Recognition of an archaeal DUF424 family protein by an antibody Fv

The surface covered by the binder consisted mostly of strands, together with a few loop residues and a helical stretch bearing a phenylalanine and a tyrosine. Aliphatic and aromatic side chains lay there among polar and charged ones. It belonged to a DUF424 family protein from a Candidatus Aenigmatarchaeota archaeon.

Target: MHVTEFCYQTYEIQGETVLAICDADIAGRAFRQDDIVLDAKRSFYCSKECGPIKAKRLFEQATIINATGVRAVALLVEQGLADKERVLVVEGVPHAQMVKLE

Starting Fv: VH: EVQLVESGPALVKPTQTLTLTCSFSGFFDPFGDVDISWIRQPPGKALEWLALIYDPPPVLYITYSSSLKTRLTISKDTSKSQVVLTMTNMDPVDTATYYCARDLNLNWVLDTTLGLWGRGTLVTVSS VL: QPVLTQPPSASGTPGQRVTISCSGSSSNIGGYDVSWYQQVPGTAPKLLIYGNNKRPSGVPDRFSGSKSATSASLAISGLQSEDEADYYCAANISSRIRSLVFGGGTKLTVL

Predicted complex (target, then binder):
């Protein structure tokens, strides 16, 4: 039983609101396939925790979204913010990034 | 804001190794996420993409033009705000203007969109 | 043969509309977004169109892009003398690897 589904951190940098969000159960792990490394560092992703309702609100507020994990990426795709067929997958772990343009 | 400046030798002899540096400034990069491609253009000819270094968290990824991959090495020195390209075994046909360019990161994993370009540096390979 | 094929030249008179084509395949344009770059002689290229049809800030709305199946098109309406330049299309060629291929370029002459 999970208390929360995601961990996240928000950054305000150079006029951008960056949301880093990760499935809680893969946080701190690294994955490798071919010459690609996917390193889900807690220091980047995990300042706070949330469920999917708050995650959707955070998606609305962010100008850049960096999502790692099956559940985080699926939620981003469900919201129409990422294309399922254009997601990076490393050792079965998906990653997607979305940038809102002016 | 962000500026890209290429530097390196103007003249290289055949068989020597070329080292080019792309220096970037006017940008605070707290995540090490400046994505740099190298592109070259022989005089009067088309643009040719050479290499990419892409290392925003959580990803580290380096890729090369398939036809040139055995001759190219790209690296990033975040402490100096520099990306370095080396190209071995230079030949007169490698004479070109070499550019570095930054990806806008619009659809980060699958698309490359070169939104900011340096002015370029001409490298002549002559015996 | 370049992977992306453009006409080597195009021309028009001021005020006219000119289109420049970019022909590819299902493995590039058919699966990935197209970008266009303008290169004025003696200068570095600059981004003109991204995401098939989007303009970055500072690019006039008389430049437009479109994509259909495995081909893309750049249109320049209200042609001006400063539009005389080389134009390159570009697209990715891999589903897992960020890489880029350019078309052979089109030299636009304003008569």
């Amino acid at each position: 039983m999970h208390v929360t589904e995601f961990c996240y951190q928000t950054y305000e940098i150079q006029g951008e609101t960056v949301l880093a969000i990760c499935d809680a159960d893969i946080a701190g792990r690294a994955f490798r396939q071919d010459d690609i490394v996917l390193d889900a560092k807690r220091s980047f992703y995990c300042s706070k925790e949330c469920g999917p309702i708050k995650a959707k609100r955070l998606f609305e507020q962010a100008t850049i979204i960096n999502a790692t994990g099956v559940r985080a990426v699926a939620l981003l795709v469900e919201q129409g913010l990422a294309d399922k067929e254009r997601v990076l997958v490393v050792e079965g772990v998906p990653h997607a990034q979305m940038v809102k343009l002016e | 804001e962000v500026q890209l400046v290429e530097s390196g030798p103007a003249l290289v002899k055949p068989t020597q190794t070329l080292t080019l540096t792309c220096s970037f400034s006017g940008f605070f990069d707290p995540f090490g996420d400046v994505d740099i491609s190298w592109i070259r253009q022989p005089p009067g000819k088309a643009l040719e993409w050479l290499a990419l270094i892409y290392d925003p968290p959580p990803v580290l990824y380096i890729t090369y033009s398939s036809s040139l991959k055995t001759r190219l090495t790209i690296s990033k020195d975040t402490s100096k705000s520099q990306v370095v390209l080396t190209m071995t075994n230079m030949d007169p046909v490698d004479t070109a203007t070499y550019y570095c360019a930054r990806d806008l990161n619009l659809n980060w994993v699958l698309d490359t969109t070169l939104g900011l370009w340096g002015r370029g540096t001409l490298v002549t390979v002559s015996s | 043969q370049p992977v992306l094929t453009q006409p080597p030249s195009a021309s028009g008179t001021p005020g006219q509309r000119v289109t420049i084509s970019c022909s590819g395949s299902s493995s590039n344009i058919g699966g990935y977004d197209v970008s266009w770059y303008q290169q004025v002689p003696g200068t570095a290229p600059k981004l003109l169109i991204y995401g098939n049809n989007k303009r970055p800030s500072g690019v006039p709305d008389r430049f437009s892009g479109s994509k259909s199946a495995t081909s893309a098109s750049l249109a320049i309406s209200g042609l001006q003398s400063e539009d005389e330049a080389d134009y390159y299309c570009a697209a990715n060629i891999s589903s897992r690897i960020r890489s880029l291929v350019f078309g052979g370029g089109t030299k636009l002459t304003v008569l």

Nothing was measured: the structures were computed, and every verdict on binding came from a prediction of interface quality. Residues are numbered sequentially along each chain, and those of the antibody are marked VH or VL. Each mutant was made from, and compared with, the best design so far, called the parent sequence. The starting Fv could not be placed reliably on the target.

1. VH P58->L/W108->F exchanged a CDR-H2 proline for leucine and reduced an aromatic side chain in CDR-H3. Neither original residue had assignable contacts. The mutant came out behind in the prediction. Its placement was also uncertain, so no structural reason could be given.

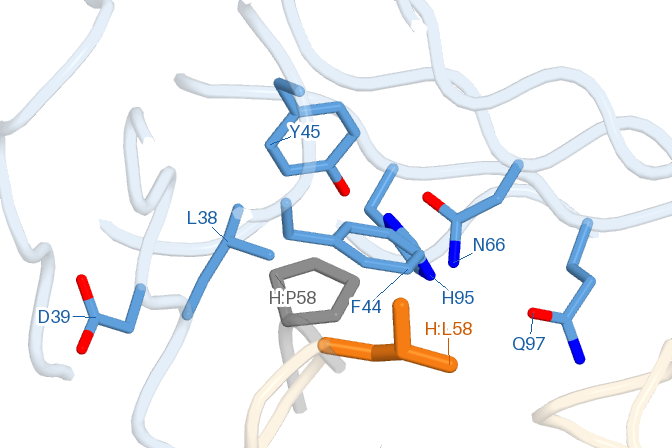
VH P58->L with target L38, D39, F44, Y45 and H95; in the close-ups the old side chain is gray, the new one orange and the target's residues blue. Each close-up shows one of several predicted models, with close polar atoms joined by dashes; the text follows the consensus of the predictions, so the two can differ.

2. VH Y54->R/D111->G added a positive charge to CDR-H2 and removed a negative one from CDR-H3, at positions whose partners were unknown. The prediction put the mutant about level with the parent sequence, which was retained. The more positive Fv still had no defined position.

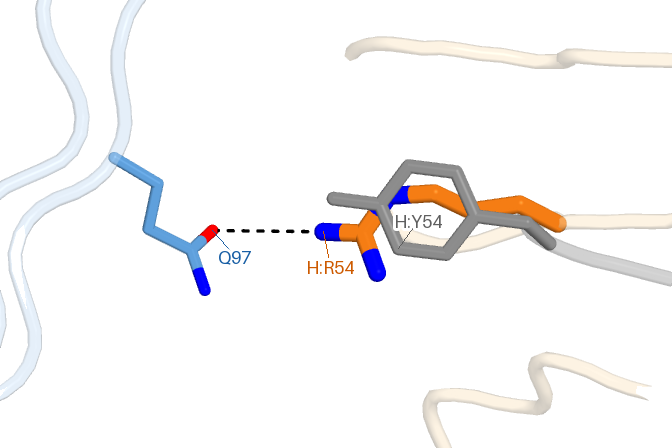
VH Y54->R with target Q97.

3. VH D111->E/VL G31->P lengthened an acidic side chain and put a rigid residue in place of a flexible one in CDR-L1. Again there were no established contacts to lose. This mutant came out neither ahead nor behind, its docking remained unresolved, and it was set aside.

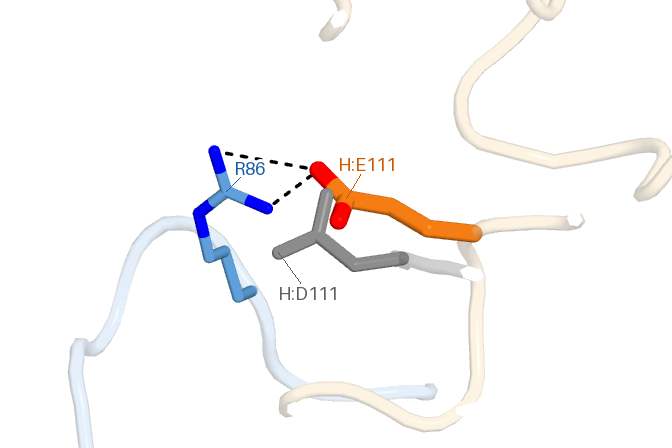
VH D111->E with target R86.

4. VH P58->Y/W108->Q introduced an aromatic ring into CDR-H2 and replaced one in CDR-H3 with an amide. What the old residues touched was still unknown. The predicted standing hardly moved, no dependable complex emerged, and the starting Fv remained the parent sequence.

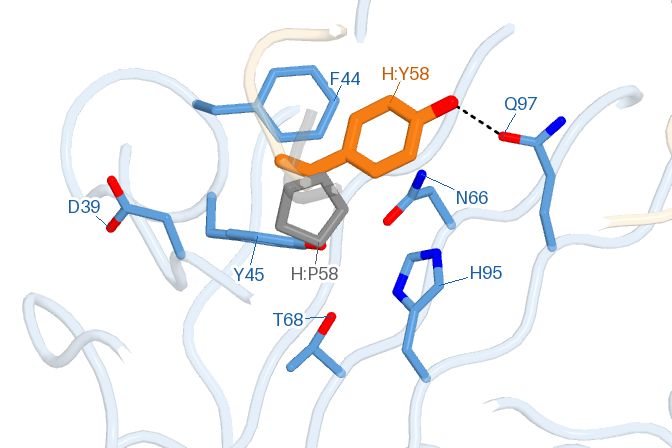
VH P58->Y with target D39, F44, Y45, N66 and H95.

5. VH V109->S/VL Y32->H placed smaller, more polar residues in CDR-H3 and CDR-L1, where no contacts had been assignable. The mutant came out far ahead in the prediction and became the parent sequence. The Fv now had a defined position, yet VH S109 only grazed target R86 and VL H32 made no persistent contact. These contacts did not explain the gain, which may have arisen indirectly from either mutation or both.

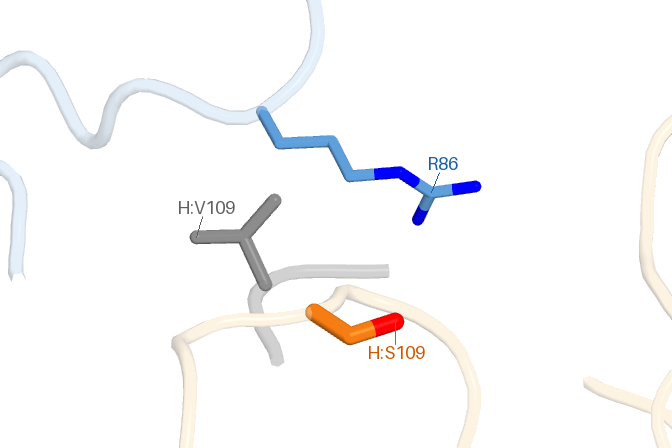
VH V109->S with target R86, the old binder superimposed on the new pose.

6. VH P58->L/L60->V altered a stretch of CDR-H2 that paired with a target strand. VH P58 had rested against target L38, D39, Y45 and H95, and main-chain hydrogen bonds had joined it to target D39 and VH L60 to target V37. The mutant fell far behind and was discarded. It could no longer be placed reliably, which suggested that one or both side chains had helped hold the backbone in position for pairing.

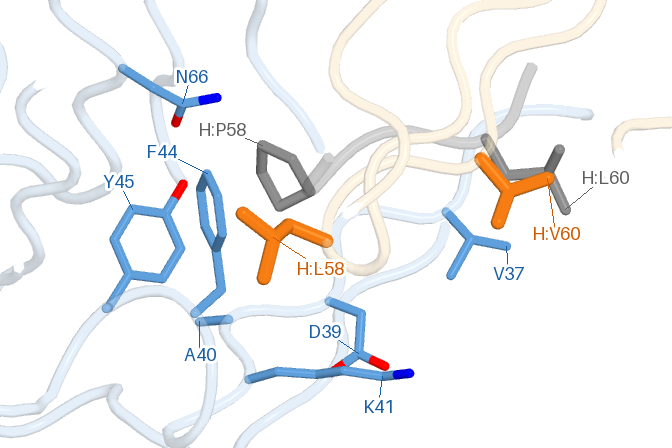
VH P58->L/L60->V with target V37, D39, F44 and Y45.

7. VH P58->A/Y61->F removed the same proline ring from among target L38, Y45 and H95, and took the hydroxyl from a tyrosine that lay against target D35 and I36. The prediction placed this mutant behind the parent sequence. Its docking became uncertain. Alanine lacks proline's backbone restraint, and phenylalanine offers an acidic neighbor no polar group, so either loss might have been responsible.

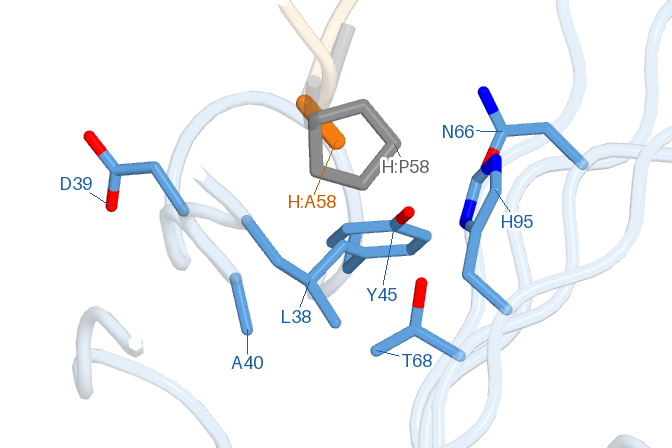
VH P58->A with target L38, D39, Y45 and H95.

8. VH P57->W/N107->Y put large aromatic residues into CDR-H2 and CDR-H3. The proline had touched target F44 and hydrogen-bonded through its backbone to target N66, while the asparagine had bonded to the backbone of target Q97. The pair came out far behind. No trustworthy complex remained, possibly because the rings were hard to accommodate where the loops approached the target so closely.

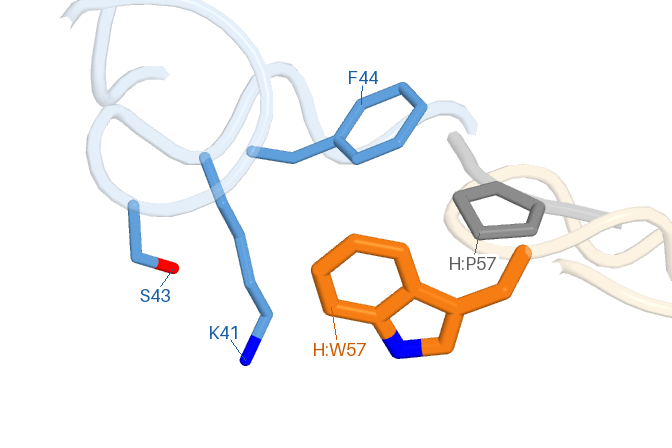
VH P57->W with target K41, S43 and F44.

9. VH L60->V/VL R96->Q shortened the residue whose backbone paired with target V37 and neutralized a CDR-L3 arginine that had formed a salt bridge with target D34. This mutant finished behind the parent sequence, with no well-defined position. Loss of the charge pair was a plausible cause, as was valine's branching close to the backbone, but the two could not be separated.

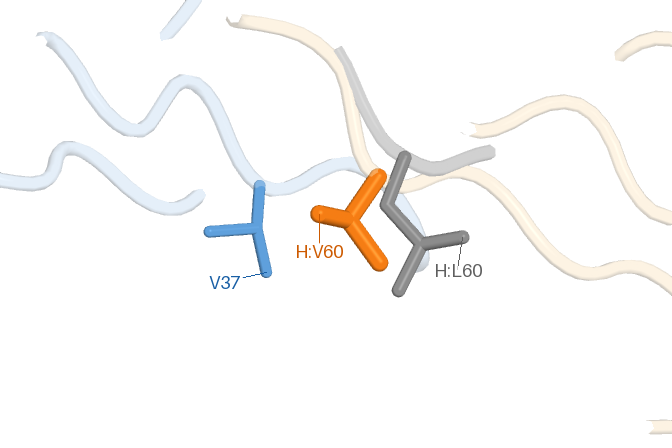
VH L60->V with target V37.

10. VH P56->R/N107->T replaced a CDR-H2 proline that had no lasting target contact and the asparagine bonded to the backbone of target Q97. The prediction put the mutant far ahead, and both mutations were carried forward. VH T107 now lay against target Q97, while VH R56 found no regular partner. The compact threonine may have fitted this strand surface better, or removing the proline may have relaxed CDR-H2.

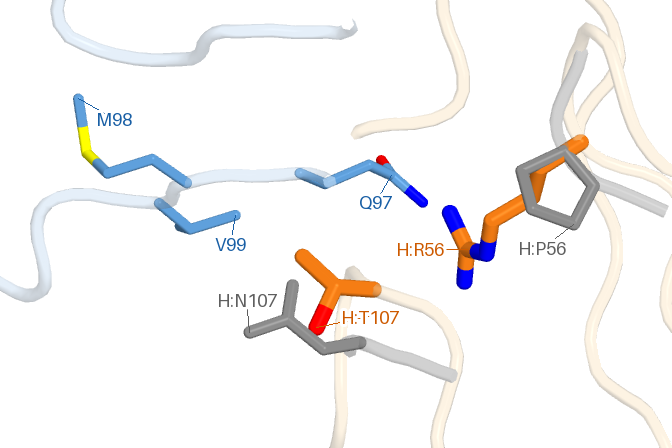
VH P56->R/N107->T with target Q97, M98 and V99.

11. VH L60->M/S109->T changed the leucine paired with target V37 and the serine that brushed target R86. The result was roughly a tie, and the parent sequence stood. VH M60 kept the main-chain bond and also packed against target V37, whereas VH T109 had no stable contact. The backbone of VH W108 bonded to target Q97, and VL R96 reached target I36 and V89. However, VH F28 lost target E16 and I64, and VH F31 lost target V18, so gains and losses may have cancelled.

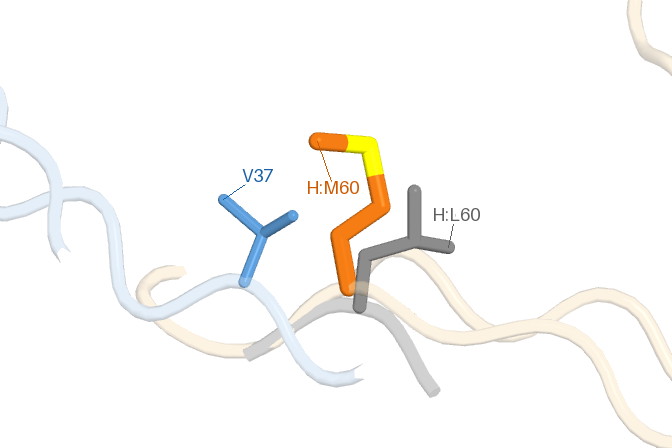
VH L60->M with target V37.

12. VH F28->S/V59->S substituted serine for two hydrophobic residues. The CDR-H1 phenylalanine had covered target Q14, E16 and I64, and the CDR-H2 valine had sat on target L88 and H95. The mutant trailed by a wide margin. VH S28 scarcely reached target Q14, VH S59 only skimmed target V37, L88 and H95, and VH Y61 left target D35. Serine was probably too small and polar to replace the packing at one or both sites.

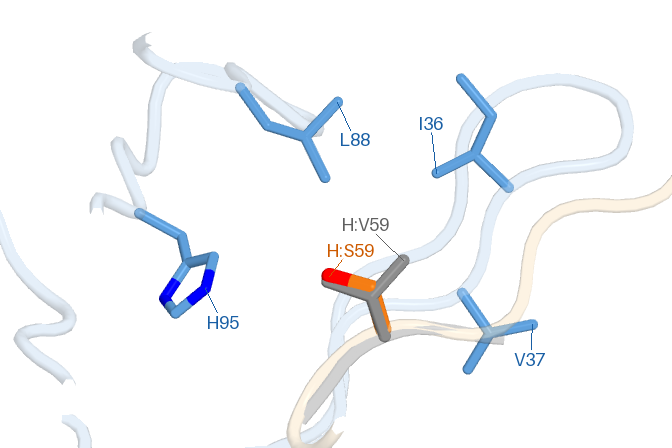
VH V59->S with target I36, V37, L88 and H95.

13. VH P58->L/Y61->F changed the proline seated among target L38, Y45 and H95 and the tyrosine beside target D35 and I36. It came out far behind in the prediction and lost its defined placement. This agreed with a need for proline's shape at VH 58 in the docked Fv, although the missing hydroxyl could also have contributed.

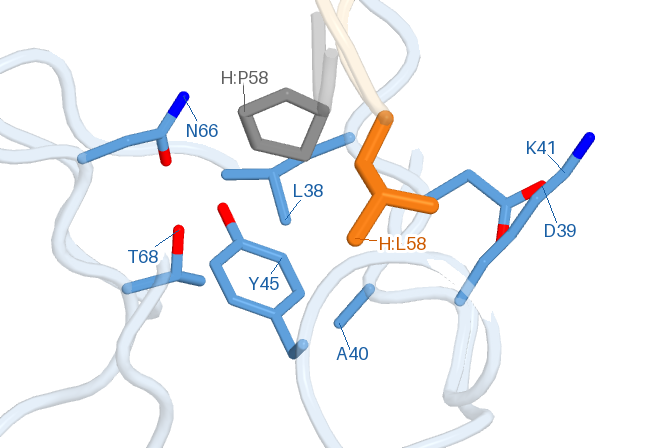
VH P58->L with target L38, D39, Y45 and N66, the mutant superimposed on the earlier design's pose.

14. VH F28->L/S109->W replaced the ring lying on target Q14, E16 and I64 and greatly enlarged the serine at the edge of target R86. The mutant ran about even with the parent sequence and was not adopted. VH L28 retained only target Q14, while VH W109 leaned on target R86. VL R96 bonded to the backbone of target V89 and VL I97 met target I36, but VH F31, Y61 and L106 lost target V18, D35 and V99, respectively. The new contacts perhaps offset those given up.

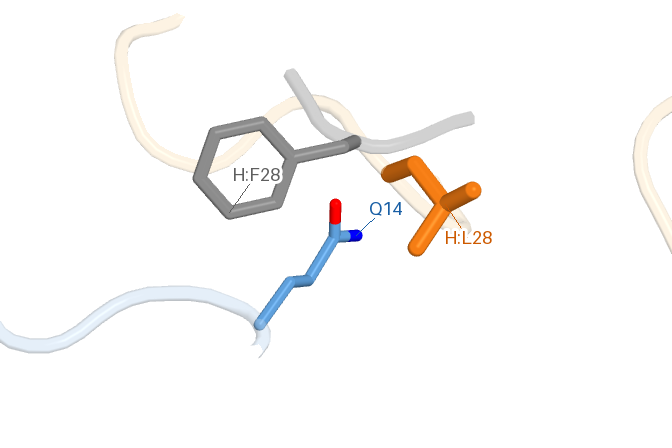
VH F28->L with target Q14, the old binder superimposed on the new pose.

15. VH P57->W/P58->H replaced adjacent prolines, the first in contact with target F44 and the second with target L38, Y45 and H95. The prediction left the mutant far behind. The backbone bonds to target N66 and D39 survived, but VH W57 turned to target I64 and Q97, VH H58 lay on target F44, and VH Y61 lost target D35. Added CDR-H3 contacts with target Q97 and M98 apparently could not make up for the original packing.

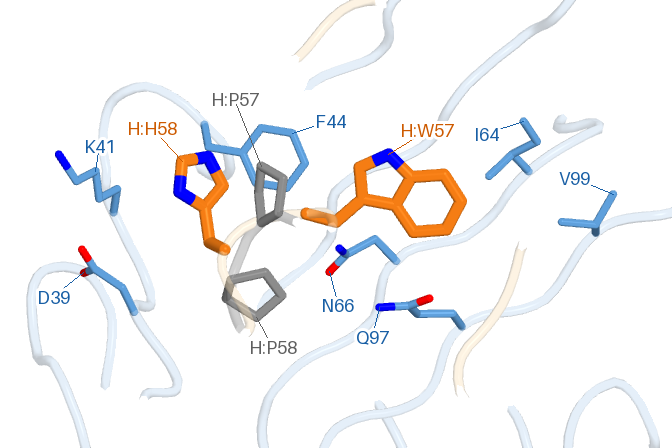
VH P57->W/P58->H with target D39, F44, I64, N66 and Q97.

16. VH P57->L/P58->Q put flexible side chains where those prolines had met target L38, F44, Y45 and H95. This mutant also came out far behind. Both backbone bonds again persisted, with VH L57 against target Q97 and VH Q58 against target F44 and Y45. Neither reached target L38 or H95, which suggested that the prolines supplied a fit and rigidity that hydrogen bonding alone did not.

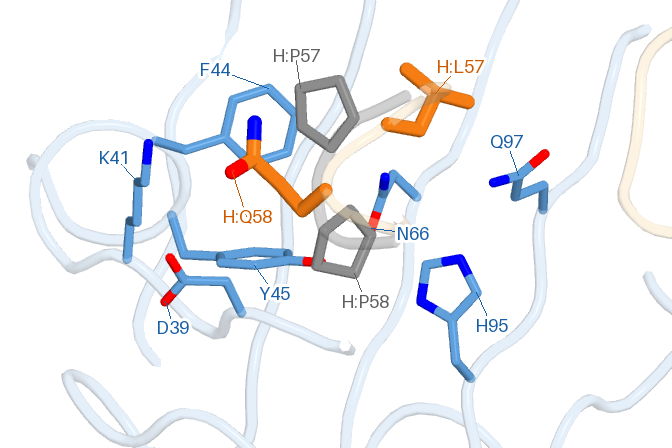
VH P57->L/P58->Q with target D39, F44, Y45, N66 and Q97.

17. VH L110->W/VL L100->A enlarged a leucine in CDR-H3 and trimmed another in CDR-L3. Neither had consistently touched the target. The mutant came out ahead in the prediction and became the parent sequence. VH W110 reached target I36, while VL A100 stayed out of the interface. The indole probably buried more of that nonpolar side chain, and the alanine may have made room, but neither mutation was tested alone.

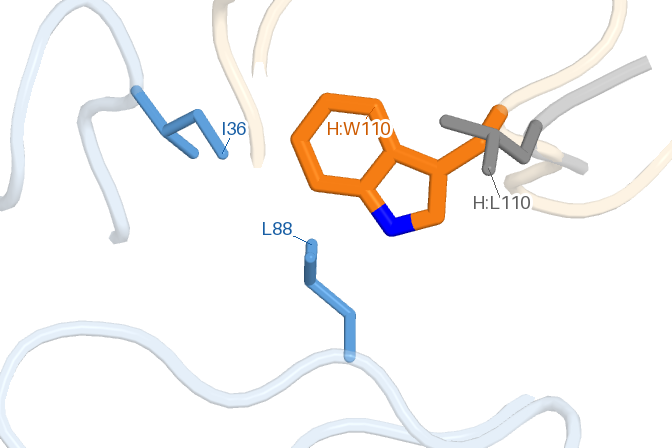
VH L110->W with target I36 and L88.

18. VH F31->G/Y61->R removed a CDR-H1 ring that had nestled among target Y11, V18 and F44, and replaced the tyrosine on target D35 and I36 with arginine. The mutant ended far behind the parent sequence. VH G31 made only glancing contact with target I64, Q97 and V99, whereas VH R61 kept the tyrosine's partners. VH T63, VH W108 and VL R96 gained contacts with target D35, R86 and D34, respectively, and VH T107 left target Q97. Loss of the aromatic cluster seemed the likelier cause, though it was not isolated.

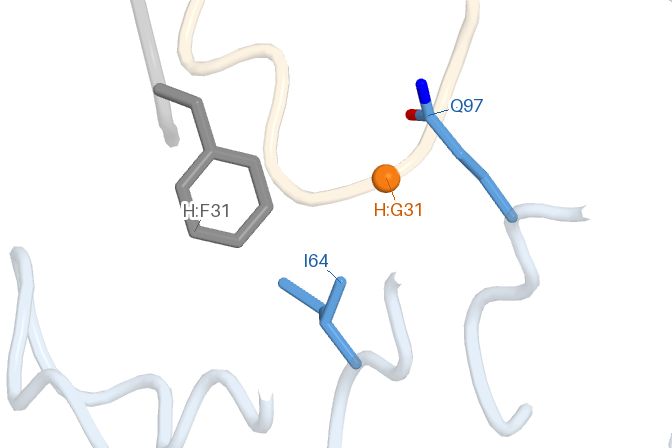
VH F31->G with target I64 and Q97, the old binder superimposed on the new pose.

The best design overall was mutant 17, which carried VH P56->R/N107->T/V109->S/L110->W and VL Y32->H/L100->A. It came out far ahead of the starting Fv in the prediction, with a confidently modelled interface.

Final Fv: VH: EVQLVESGPALVKPTQTLTLTCSFSGFFDPFGDVDISWIRQPPGKALEWLALIYDRPPVLYITYSSSLKTRLTISKDTSKSQVVLTMTNMDPVDTATYYCARDLNLTWSWDTTLGLWGRGTLVTVSS VL: QPVLTQPPSASGTPGQRVTISCSGSSSNIGGHDVSWYQQVPGTAPKLLIYGNNKRPSGVPDRFSGSKSATSASLAISGLQSEDEADYYCAANISSRIRSAVFGGGTKLTVL

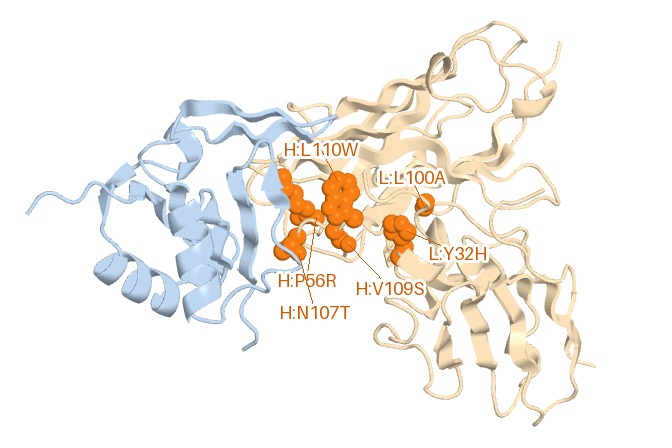
The whole final complex, with the target pale blue, the binder pale orange and the side chains that differ from the start as orange spheres.

The predictions favored a binder that laid CDR-H2 along a target strand, with the backbones of VH P58 and L60 bonded to target D39 and V37. Around this pairing they favored compact, nonpolar side chains: VH P57 on target F44, VH P58 among target L38, Y45 and H95, and VH V59 on target L88 and H95. Aromatic residues extended the interface, with VH F31 against target Y11, V18 and F44, VH F28 over target Q14, E16 and I64, and VH Y61 and W110 on target I36. In CDR-H3, the small polar VH T107 touched target Q97 and bonded to target R86, while VH W108 covered target L88 and also bonded to target R86 through its backbone.

Because mutations came in pairs, the preferences of single positions remained inferences. Leucine at VH 28, methionine at VH 60, and threonine or tryptophan at VH 109 appeared tolerable. Once the Fv was docked, the predictions disfavored every mutant that replaced VH P57, P58 or Y61, put valine at VH 60, or cut the hydrophobic side chains at VH 28, 31 and 59 down to serine or glycine.